The binder, a nanobody, covered a surface of Methanofollis thiol reductase thioredoxin that ran from a tryptophan and its neighbouring cysteine, across a loop with two adjacent threonines, to a helix bearing both charged and nonpolar side chains. All structures and changes in binding described here were computed, and none was measured.

Target sequence: MPRLVLIDFYSAWCEPCREQTAAVDEVAGRLGEAVEVRKVDVAERRDLVSAYRLTTVPTIVIEMDGKVVKRLERPADAETLESLLNSLTDDHETRGRDYEQTSAD

Starting binder sequence: EVQLVESGGGLVQAGGSLRLFCAASGFVSGDIPMAWLRQAPGKRREWVALIFSDGLTLYAKSVKDRFTISRDNAKNTVSLQMNSLKPEDTAIYFCAKVYRLDGRTRVSWGQGTQVTVSS

Predicted complex (target, then binder):
């Protein structure tokens, strides 16, 4: 089972960030332990702004097993986030079976 | 108590450029992030750009690659270069200080300067 971490980068004065965080909270409620949510106020964590090379907020970063697999710099509702998280789990399971994994440069 | 005074606003045609300036006085620490916000008629105030004391920047997606925030810590000034201006950039622009008080993130801004972009 892959470990999914969703990082919600936001700022307190950012109106779209409030809407994005509400969607994140909704999807966390639906998925429970299947996703770990981290909320980061960019004004307080410039080290993470630098480390993740952020250019804007809201930004959603999704990590699977400690590696960044998705970055969203546009607003996404809870249904979109849930669908994305489910598809990342499905893609991971498919690649783990790898019988048909042929190179496609 | 920080006093923030914005200047440089005016009327400009779409596609044009304008540079805003903010003079900060009083208690601005070099470690405090500074920002530009804007408020268009009938809309809520929104963030535009943020700059940390070390020069790291963040931009609202709508202005990314068109606007550039910069700061001069020695002169206690912040500026916003606005290129490729669009009518939707029309707003009052506010220079802002981002700080913490009583465990809460707070934003303080000046009186603003009007930017009007005609089509």
């Amino acid at each position: 089972m892959p470990r999914l971490v969703l990082i919600d980068f936001y700022s307190a004065w950012c109106e779209p960030c409030r809407e994005q965080t509400a969607a994140v909270d909704e999807v966390a409620g639906r998925l429970g332990e299947a996703v770990e949510v981290r909320k980061v106020d960019v004004a307080e964590r410039r080290d993470l702004v630098s480390a993740y090379r952020l250019t804007t907020v809201p930004t959603i970063v999704i990590e699977m097993d400690g590696k960044v697999v998705k970055r969203l710099e546009r607003p996404a509702d809870a249904e979109t986030l849930e669908s994305l998280l489910n598809s990342l789990t499905d893609d991971h399971e498919t690649r783990g079976r790898d019988y048909e994994q042929t190179s496609a440069d | 108590e920080v006093q923030l005074v914005e200047s440089g606003g005016g009327l400009v045609q779409a596609g044009g450029s304008l540079r805003l300036f903010c003079a900060a006085s009083g208690f601005v620490s070099g470690d405090i992030p500074m920002a530009w916000l804007r408020q268009a008629p009938g809309k809520r105030r929104e963030w535009v750009a943020l700059i940390f004391s070390d020069g790291l920047t963040l931009y609202a997606k709508s202005v990314k690659d068109r606007f550039t925030i910069s700061r001069d810590n020695a002169k206690n000034t912040v500026s916003l270069q606005m290129n490729s201006l669009k009518p939707e950039d029309t707003a009052i622009y506010f220079c802002a200080k981002v700080y913490r008080l009583d465990g809460r993130t707070r934003v303080s801004w000046g009186q603003g300067t009007q930017v009007t972009v005609s089509s």

Residues were numbered sequentially along each chain, without an antibody scheme. In the starting model, binder Leu37, Trp47, Val98 and Val107 gathered around target Trp13. CDR2 lay across target Val42 to Thr56, while CDR3 made polar contacts with target Asp41 and Glu44. Each step began from the best design so far, called the parent.

## Step 1: L56Y

Binder Leu56, in CDR2, rested against Val49 and Ser50 of the target helix. The L56Y variant was predicted to be the stronger binder and became the parent. Tyr56 kept both contacts, reached target Arg46 and formed a hydrogen bond to the backbone of target Leu54. The gain probably came from a ring that covered more of the helix and a hydroxyl that leucine lacked.

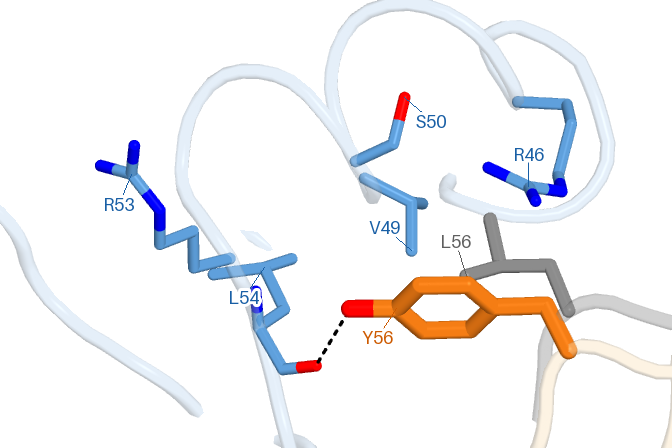
L56Y, with the old side chain in gray, the new one in orange, and target Arg46, Val49, Ser50 and Leu54 in blue. Throughout, dashed lines are the polar contacts of just the one model drawn; the text counts only contacts that most of the models share.

## Step 2: F52D/Y59A

In CDR2, Phe52 lay against target Val42, Arg46 and Val49, and Tyr59 hydrogen-bonded through its backbone to target Thr55 and Thr56. The complex was predicted to be far looser than the parent's, and the pair was dropped. No reliable pose emerged. A charge placed beside two valines was a plausible cause, although the substitutions were not separated.

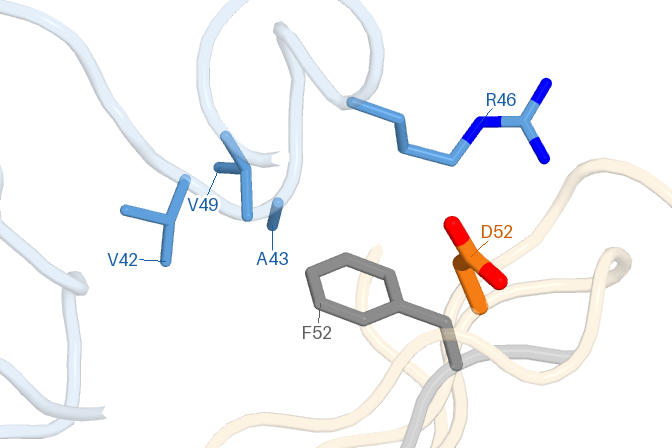
F52D beside target Val42, Ala43, Arg46 and Val49.

## Step 3: Y56I

Isoleucine replaced binder Tyr56, which touched target Arg46, Val49 and Ser50 and bonded to the Leu54 backbone. Computed affinity was far lower, so the parent stayed. Ile56 still met target Arg46 and Ser50 but lost Val49 and the hydrogen bond, suggesting that hydrophobicity alone was not enough here.

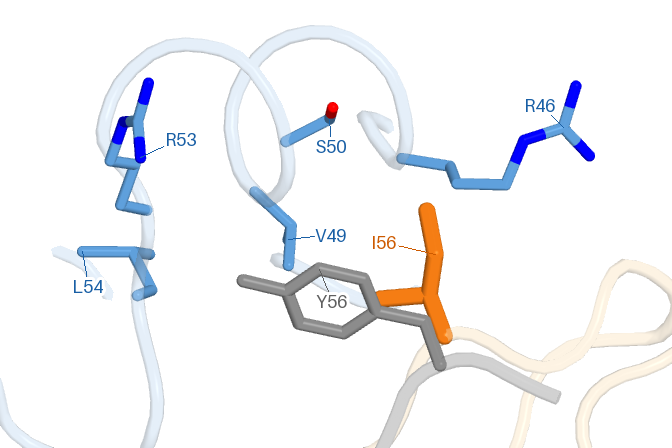
Y56I near target Arg46, Val49, Ser50 and Leu54.

## Step 4: Y56A/R100G

This step removed the binder's Tyr56 ring from the target helix, along with the CDR3 Arg100 side chain that formed a salt bridge with target Glu44. The predicted effect on binding was strongly unfavorable, and neither substitution was kept. The binder could not be placed with confidence. Stripping two separate contact points probably caused the loss, in unknown shares.

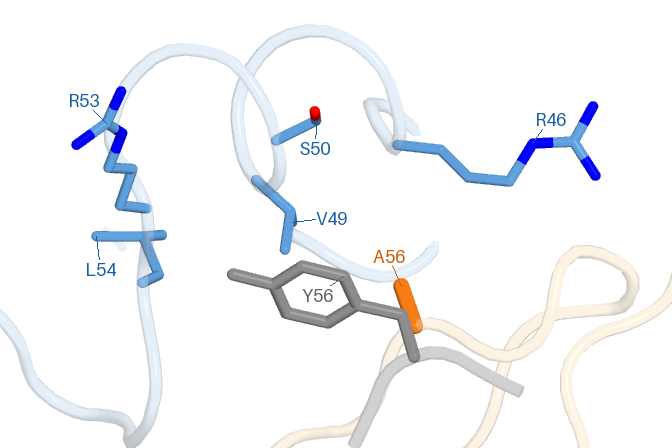
Y56A near target Arg46, Val49, Ser50 and Leu54.

## Step 5: Y56W/L58T

Binder Tyr56, on the target helix, was enlarged, while nearby Leu58, against target Leu54, Thr55 and Thr56, became smaller and more polar. The variant was predicted to be a much weaker binder and was set aside. Its pose was uncertain. Tryptophan may have fitted poorly, threonine may have left nonpolar surface uncovered, or both.

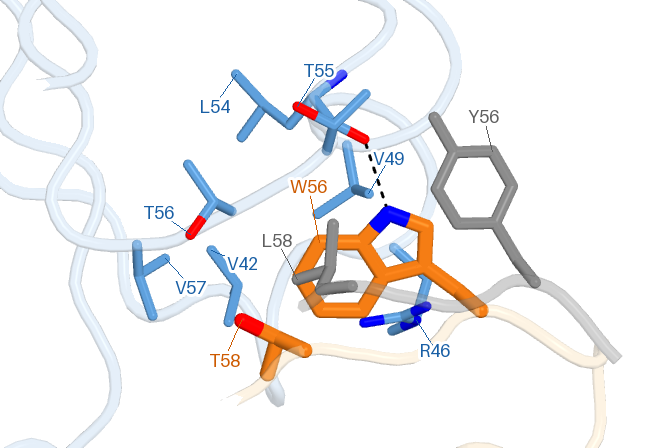
Y56W/L58T with target Val42, Arg46, Val49 and Leu54 to Val57.

## Step 6: D54K

Binder Asp54, in CDR2, formed a salt bridge with target Arg46. With lysine there, the modelled complex was far looser, and aspartate was retained. No dependable structure was obtained, but the charge reversal would be expected to turn attraction to the arginine into repulsion.

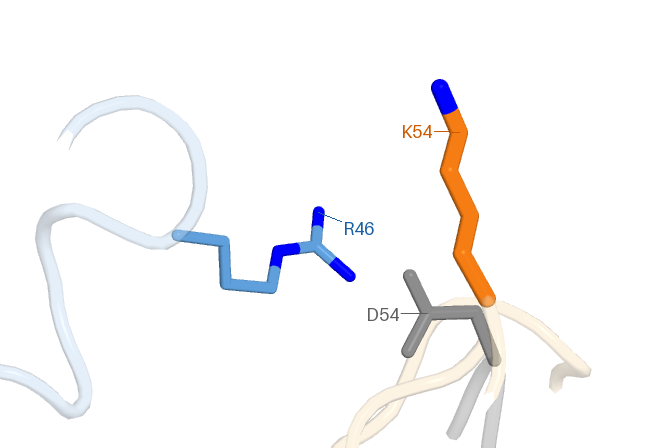
D54K beside target Arg46.

## Step 7: Y59Q

Glutamine replaced binder Tyr59, whose backbone bonded to target Thr55 and Thr56. Predicted affinity was about the same, and the parent was unchanged. Gln59 made both hydrogen bonds. Because they came from the main chain, the side chain probably mattered little.

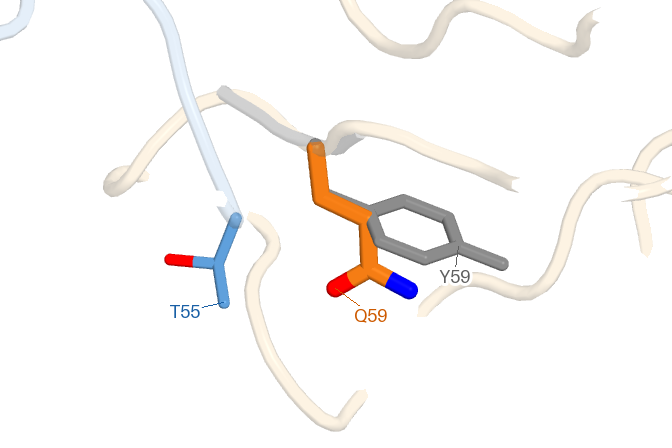
Y59Q beside target Thr55.

## Step 8: Y56V

Valine took the place of binder Tyr56, which spanned target Arg46, Val49, Ser50 and the Leu54 backbone. The computed effect was strongly unfavorable, and tyrosine stayed. Val56 only grazed target Val49 and Ser50. Like isoleucine, it branched close to the backbone and had no hydroxyl, so it apparently could not bridge the helix and the adjoining loop.

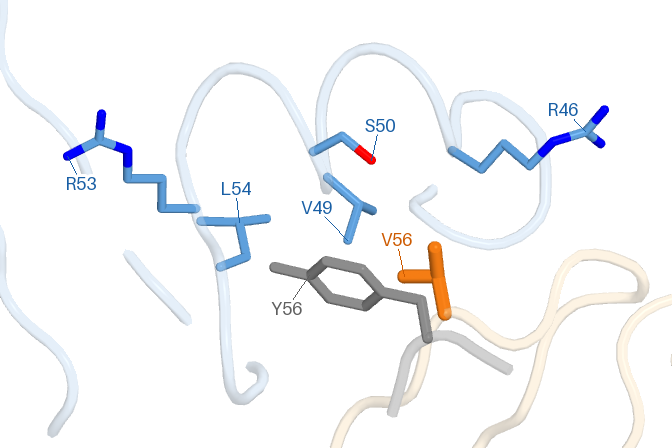
Y56V near target Arg46, Val49, Ser50 and Leu54.

## Step 9: Y59V/V98Y

Binder Tyr59 held target Thr55 and Thr56 through its backbone, and Val98, in CDR3, touched target Trp13. The variant was predicted to bind more strongly and became the parent. Val59 preserved the backbone bonds, while Tyr98 reached target Ala43. The changed contact pointed to position 98, though this step alone could not assign the credit.

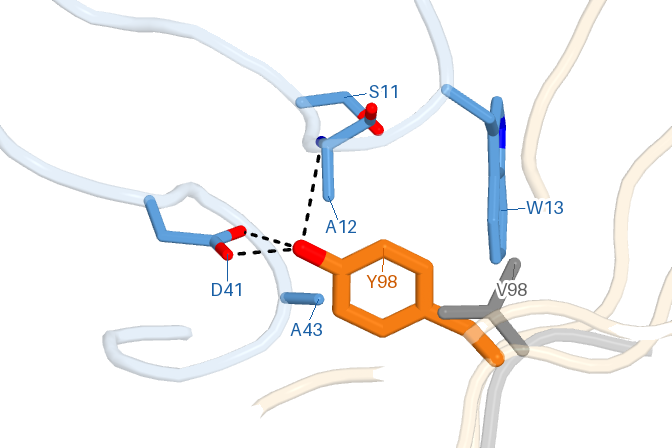
V98Y among target Ala12, Trp13, Asp41 and Ala43.

## Step 10: Y98V

Binder Tyr98, against target Ala43, was returned to valine with Val59 left in place. The complex was predicted to be looser, so Tyr98 was kept. Val98 went back to target Trp13 and did not reach Ala43. This reversal isolated a benefit of the tyrosine, probably owed to its longer reach and broad ring.

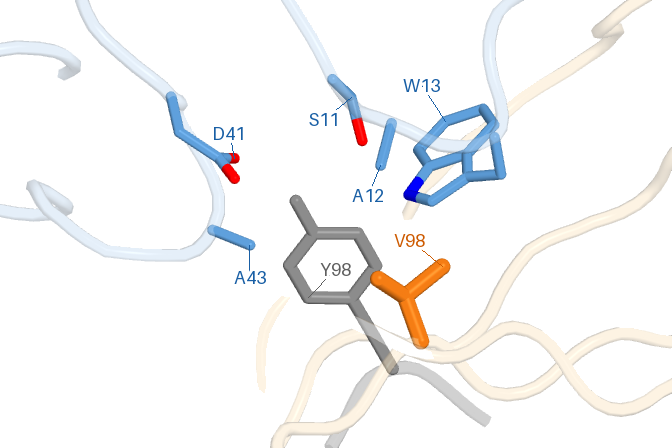
Y98V among target Ala12, Trp13, Asp41 and Ala43.

## Step 11: T57A

Binder Thr57, in CDR2, only brushed target Thr55. Modelled affinity with alanine was essentially the same, and the substitution was not carried forward. Ala57 made equally slight contact, so this side chain seemed to contribute little despite lying between two interface residues.

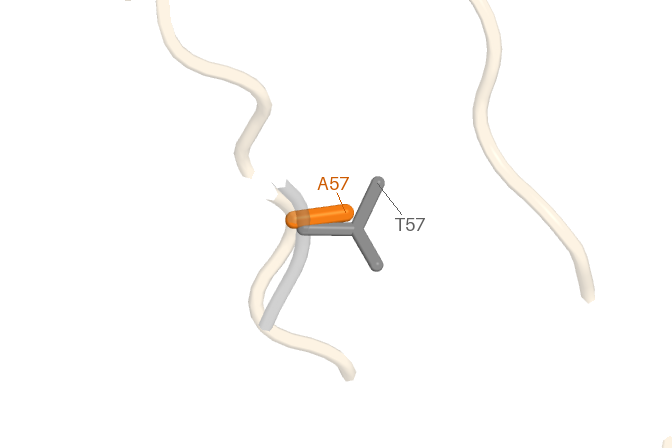
T57A, with no target residue close enough to be drawn.

## Step 12: Y56L/Y98L

Two binder tyrosines became leucines: Tyr56, on target Arg46, Val49 and the Leu54 backbone, and Tyr98, on target Ala43. The predicted effect was unfavorable, and the parent stood. Leu56 touched target Val49 and Ser50 without the hydrogen bond, and Leu98 scarcely reached Ala43. Other CDR2 residues picked up contacts, but apparently too little to replace the rings, in keeping with steps 1 and 10.

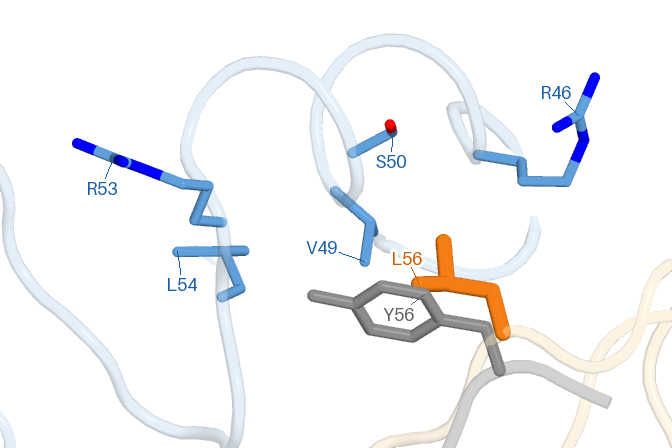
Y56L near target Arg46, Val49, Ser50 and Leu54.

## Step 13: V59Y/Y98R

Binder Val59, backbone-bonded to target Thr55 and Thr56, reverted to tyrosine, and arginine replaced Tyr98 beside target Ala43. The variant was computed to be the weaker binder and was dropped. The backbone bonds persisted, and Arg98 touched target Trp13 and formed salt bridges with Asp41 and Glu44. These contacts did not explain the loss. Possibly the bridges failed to repay the cost of removing water from the charged groups.

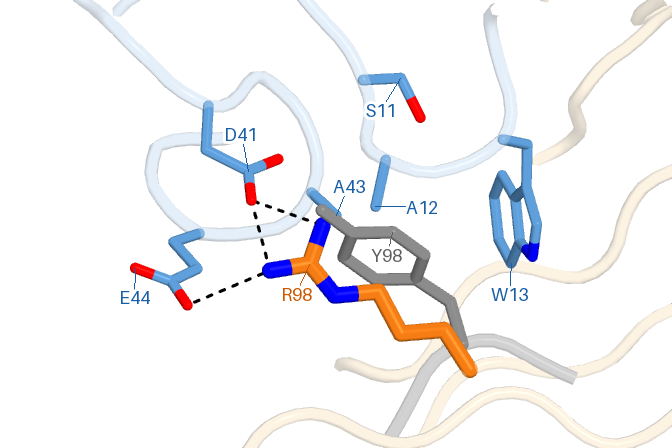
Y98R among target Trp13, Asp41, Ala43 and Glu44.

## Step 14: F52L

Binder Phe52 covered target Val42, Arg46 and Val49. With leucine, the predicted complex was looser, and phenylalanine was retained. Leu52 held target Arg46 and Val49 but lost Val42. The smaller side chain suited the nonpolar patch chemically but seemed unable to span it.

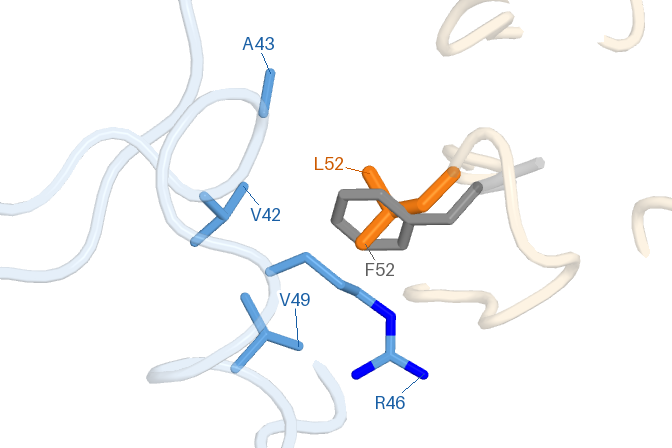
F52L beside target Val42, Ala43, Arg46 and Val49.

## Step 15: K97A

Binder Lys97, in CDR3, had no lasting contact with the target. The alanine variant's predicted affinity was about the same, and the parent was kept. Ala97 made no stable contact either, consistent with a position outside the interface.

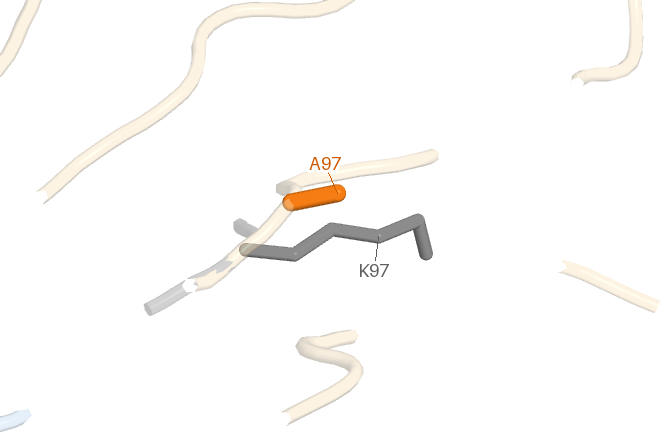
K97A, with no target residue near enough to be shown.

## Step 16: L58Y

Binder Leu58 sat against target Val42, Leu54, Thr55 and Thr56. The modelled effect of tyrosine was strongly unfavorable, so leucine stayed. No trustworthy pose was found. The site may have been too confined for a longer, rigid ring, even though tyrosine suited nearby binder position 56.

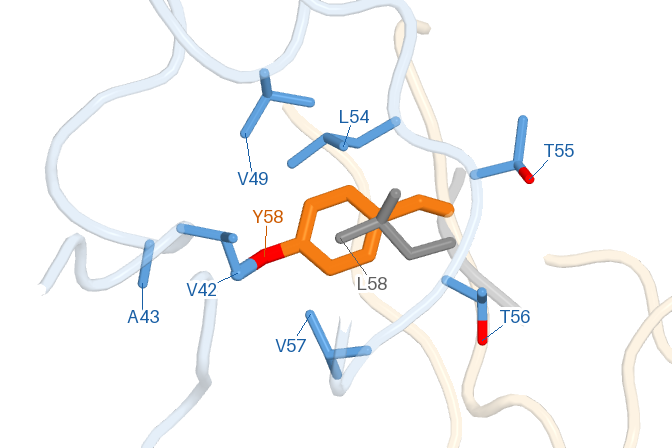
L58Y with target Val42, Val49 and Leu54 to Val57.

## Step 17: Y56I/L58G

Binder Tyr56 touched target Arg46 and Val49 and bonded to Leu54, while binder Leu58 met target Val42 and Leu54 to Thr56. The variant was predicted to be a far weaker binder and was discarded. It adopted a different pose, with Ile56 on target Val49 and Leu54 to Thr56, and Gly58 just grazing Val57. Isoleucine thus took over some of leucine's former partners, suggesting that the two original side chains had together held CDR2 in position.

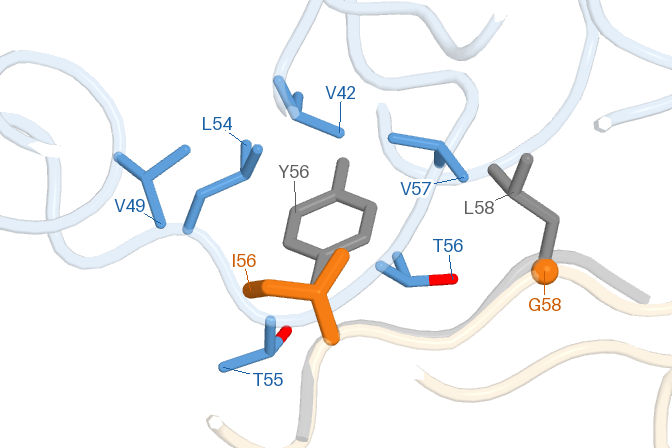
Y56I/L58G, with the old binder laid onto the new pose, near target Val42, Val49 and Leu54 to Val57.

## Step 18: D31E/P33L

In CDR1, Asp31 had no persistent target contact, and Pro33 touched target Ala43. The complex was predicted to be tighter, and the variant became the parent. Glu31 still lacked a steady partner, while Leu33 met target Ala43, now joined by binder Ile32. Framework Glu46 also gained contact with target Cys14 and a salt bridge to target Arg18. Replacing proline may have let the loop settle closer, but neither substitution was tested alone.

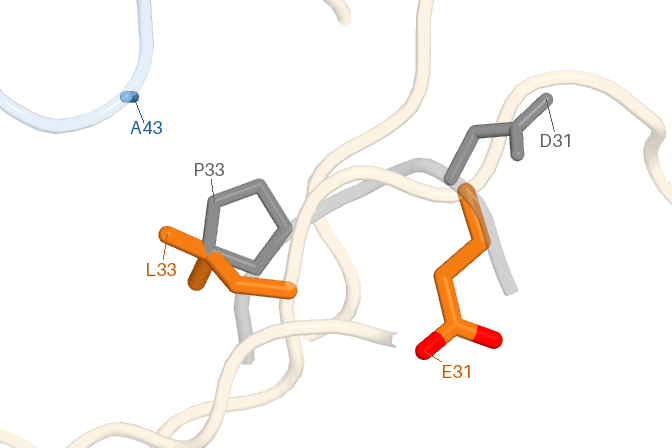
D31E/P33L with target Ala43.

## Step 19: L58W

Tryptophan replaced binder Leu58, which lay against target Val42, Leu54 and Thr55. Predicted affinity was far lower, and the parent was retained. Trp58 added contacts with target Trp13, Thr56 and Val57 and hydrogen bonds to the Leu54 and Thr55 backbone, none of which explained the loss. Binder Glu46, however, lost its contacts with target Cys14 and Glu15. The bulky ring may have shifted the interface, which would fit the result with tyrosine at this position.

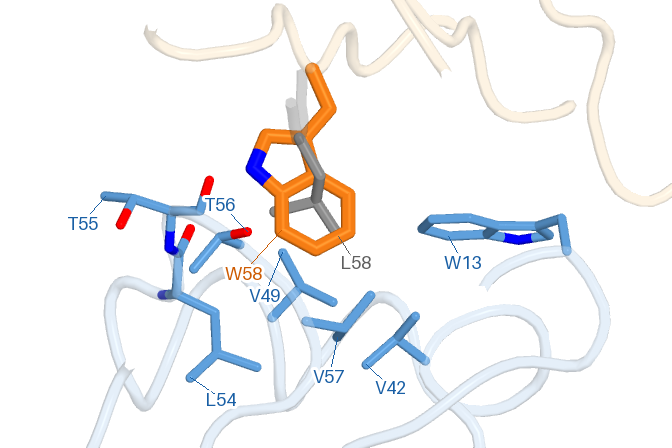
L58W with target Trp13, Val42, Val49 and Leu54 to Val57.

## Final design and what the predictions favored

The best design came from step 18 and carried D31E/P33L/L56Y/Y59V/V98Y. It was predicted to bind far more strongly than the starting nanobody, and its interface was modelled with confidence.

Final binder sequence: EVQLVESGGGLVQAGGSLRLFCAASGFVSGEILMAWLRQAPGKRREWVALIFSDGYTLVAKSVKDRFTISRDNAKNTVSLQMNSLKPEDTAIYFCAKYYRLDGRTRVSWGQGTQVTVSS

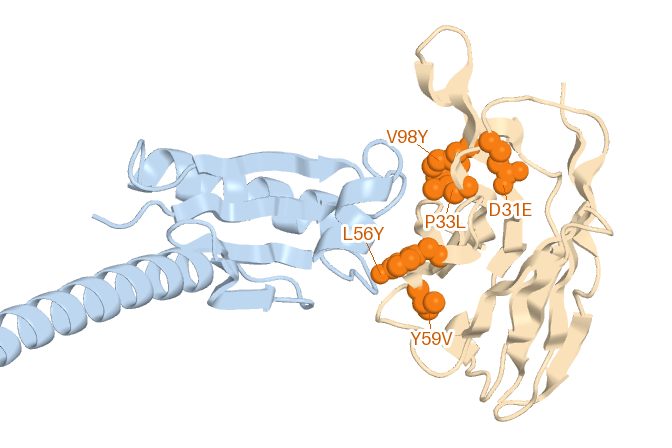
The final complex, with the target in pale blue, the binder in pale orange and the side chains that differ from the start as orange spheres.

The predictions favored a closely fitted CDR2 over the target helix and its adjoining loop. Binder position 52 did best with phenylalanine spanning target Val42 and Val49, and position 54 with a negative charge facing target Arg46. Binder position 56 favored tyrosine, which combined a ring on the helix with a hydrogen bond to the target Leu54 backbone, and position 58 favored the moderate nonpolar bulk of leucine. Binder position 59 bonded through its backbone and accommodated tyrosine, glutamine or valine, while positions 57 and 97 tolerated alanine.

Elsewhere, the predictions favored tyrosine at binder position 98, which touched both target Trp13 and Ala43 in the final model, and the Glu31/Leu33 pair, with nonpolar CDR1 side chains on target Ala43. Binder Leu37, Trp47, Val107 and Trp109 surrounded target Trp13, although none was varied. Binder Arg44, Glu46 and Arg100 formed salt bridges with target Glu15, Arg18 and Glu44, respectively, but their individual worth was not isolated.

The predictions argued against a positive charge at binder position 54, aliphatic replacements for the rings at 52, 56 and 98, and large aromatic residues at 58. Smaller residues at 58 also fared poorly, though only paired substitutions tested them. Extra contacts were no guarantee of improvement: the variants bearing Arg98 and Trp58 both gained interactions and were still predicted to bind more weakly.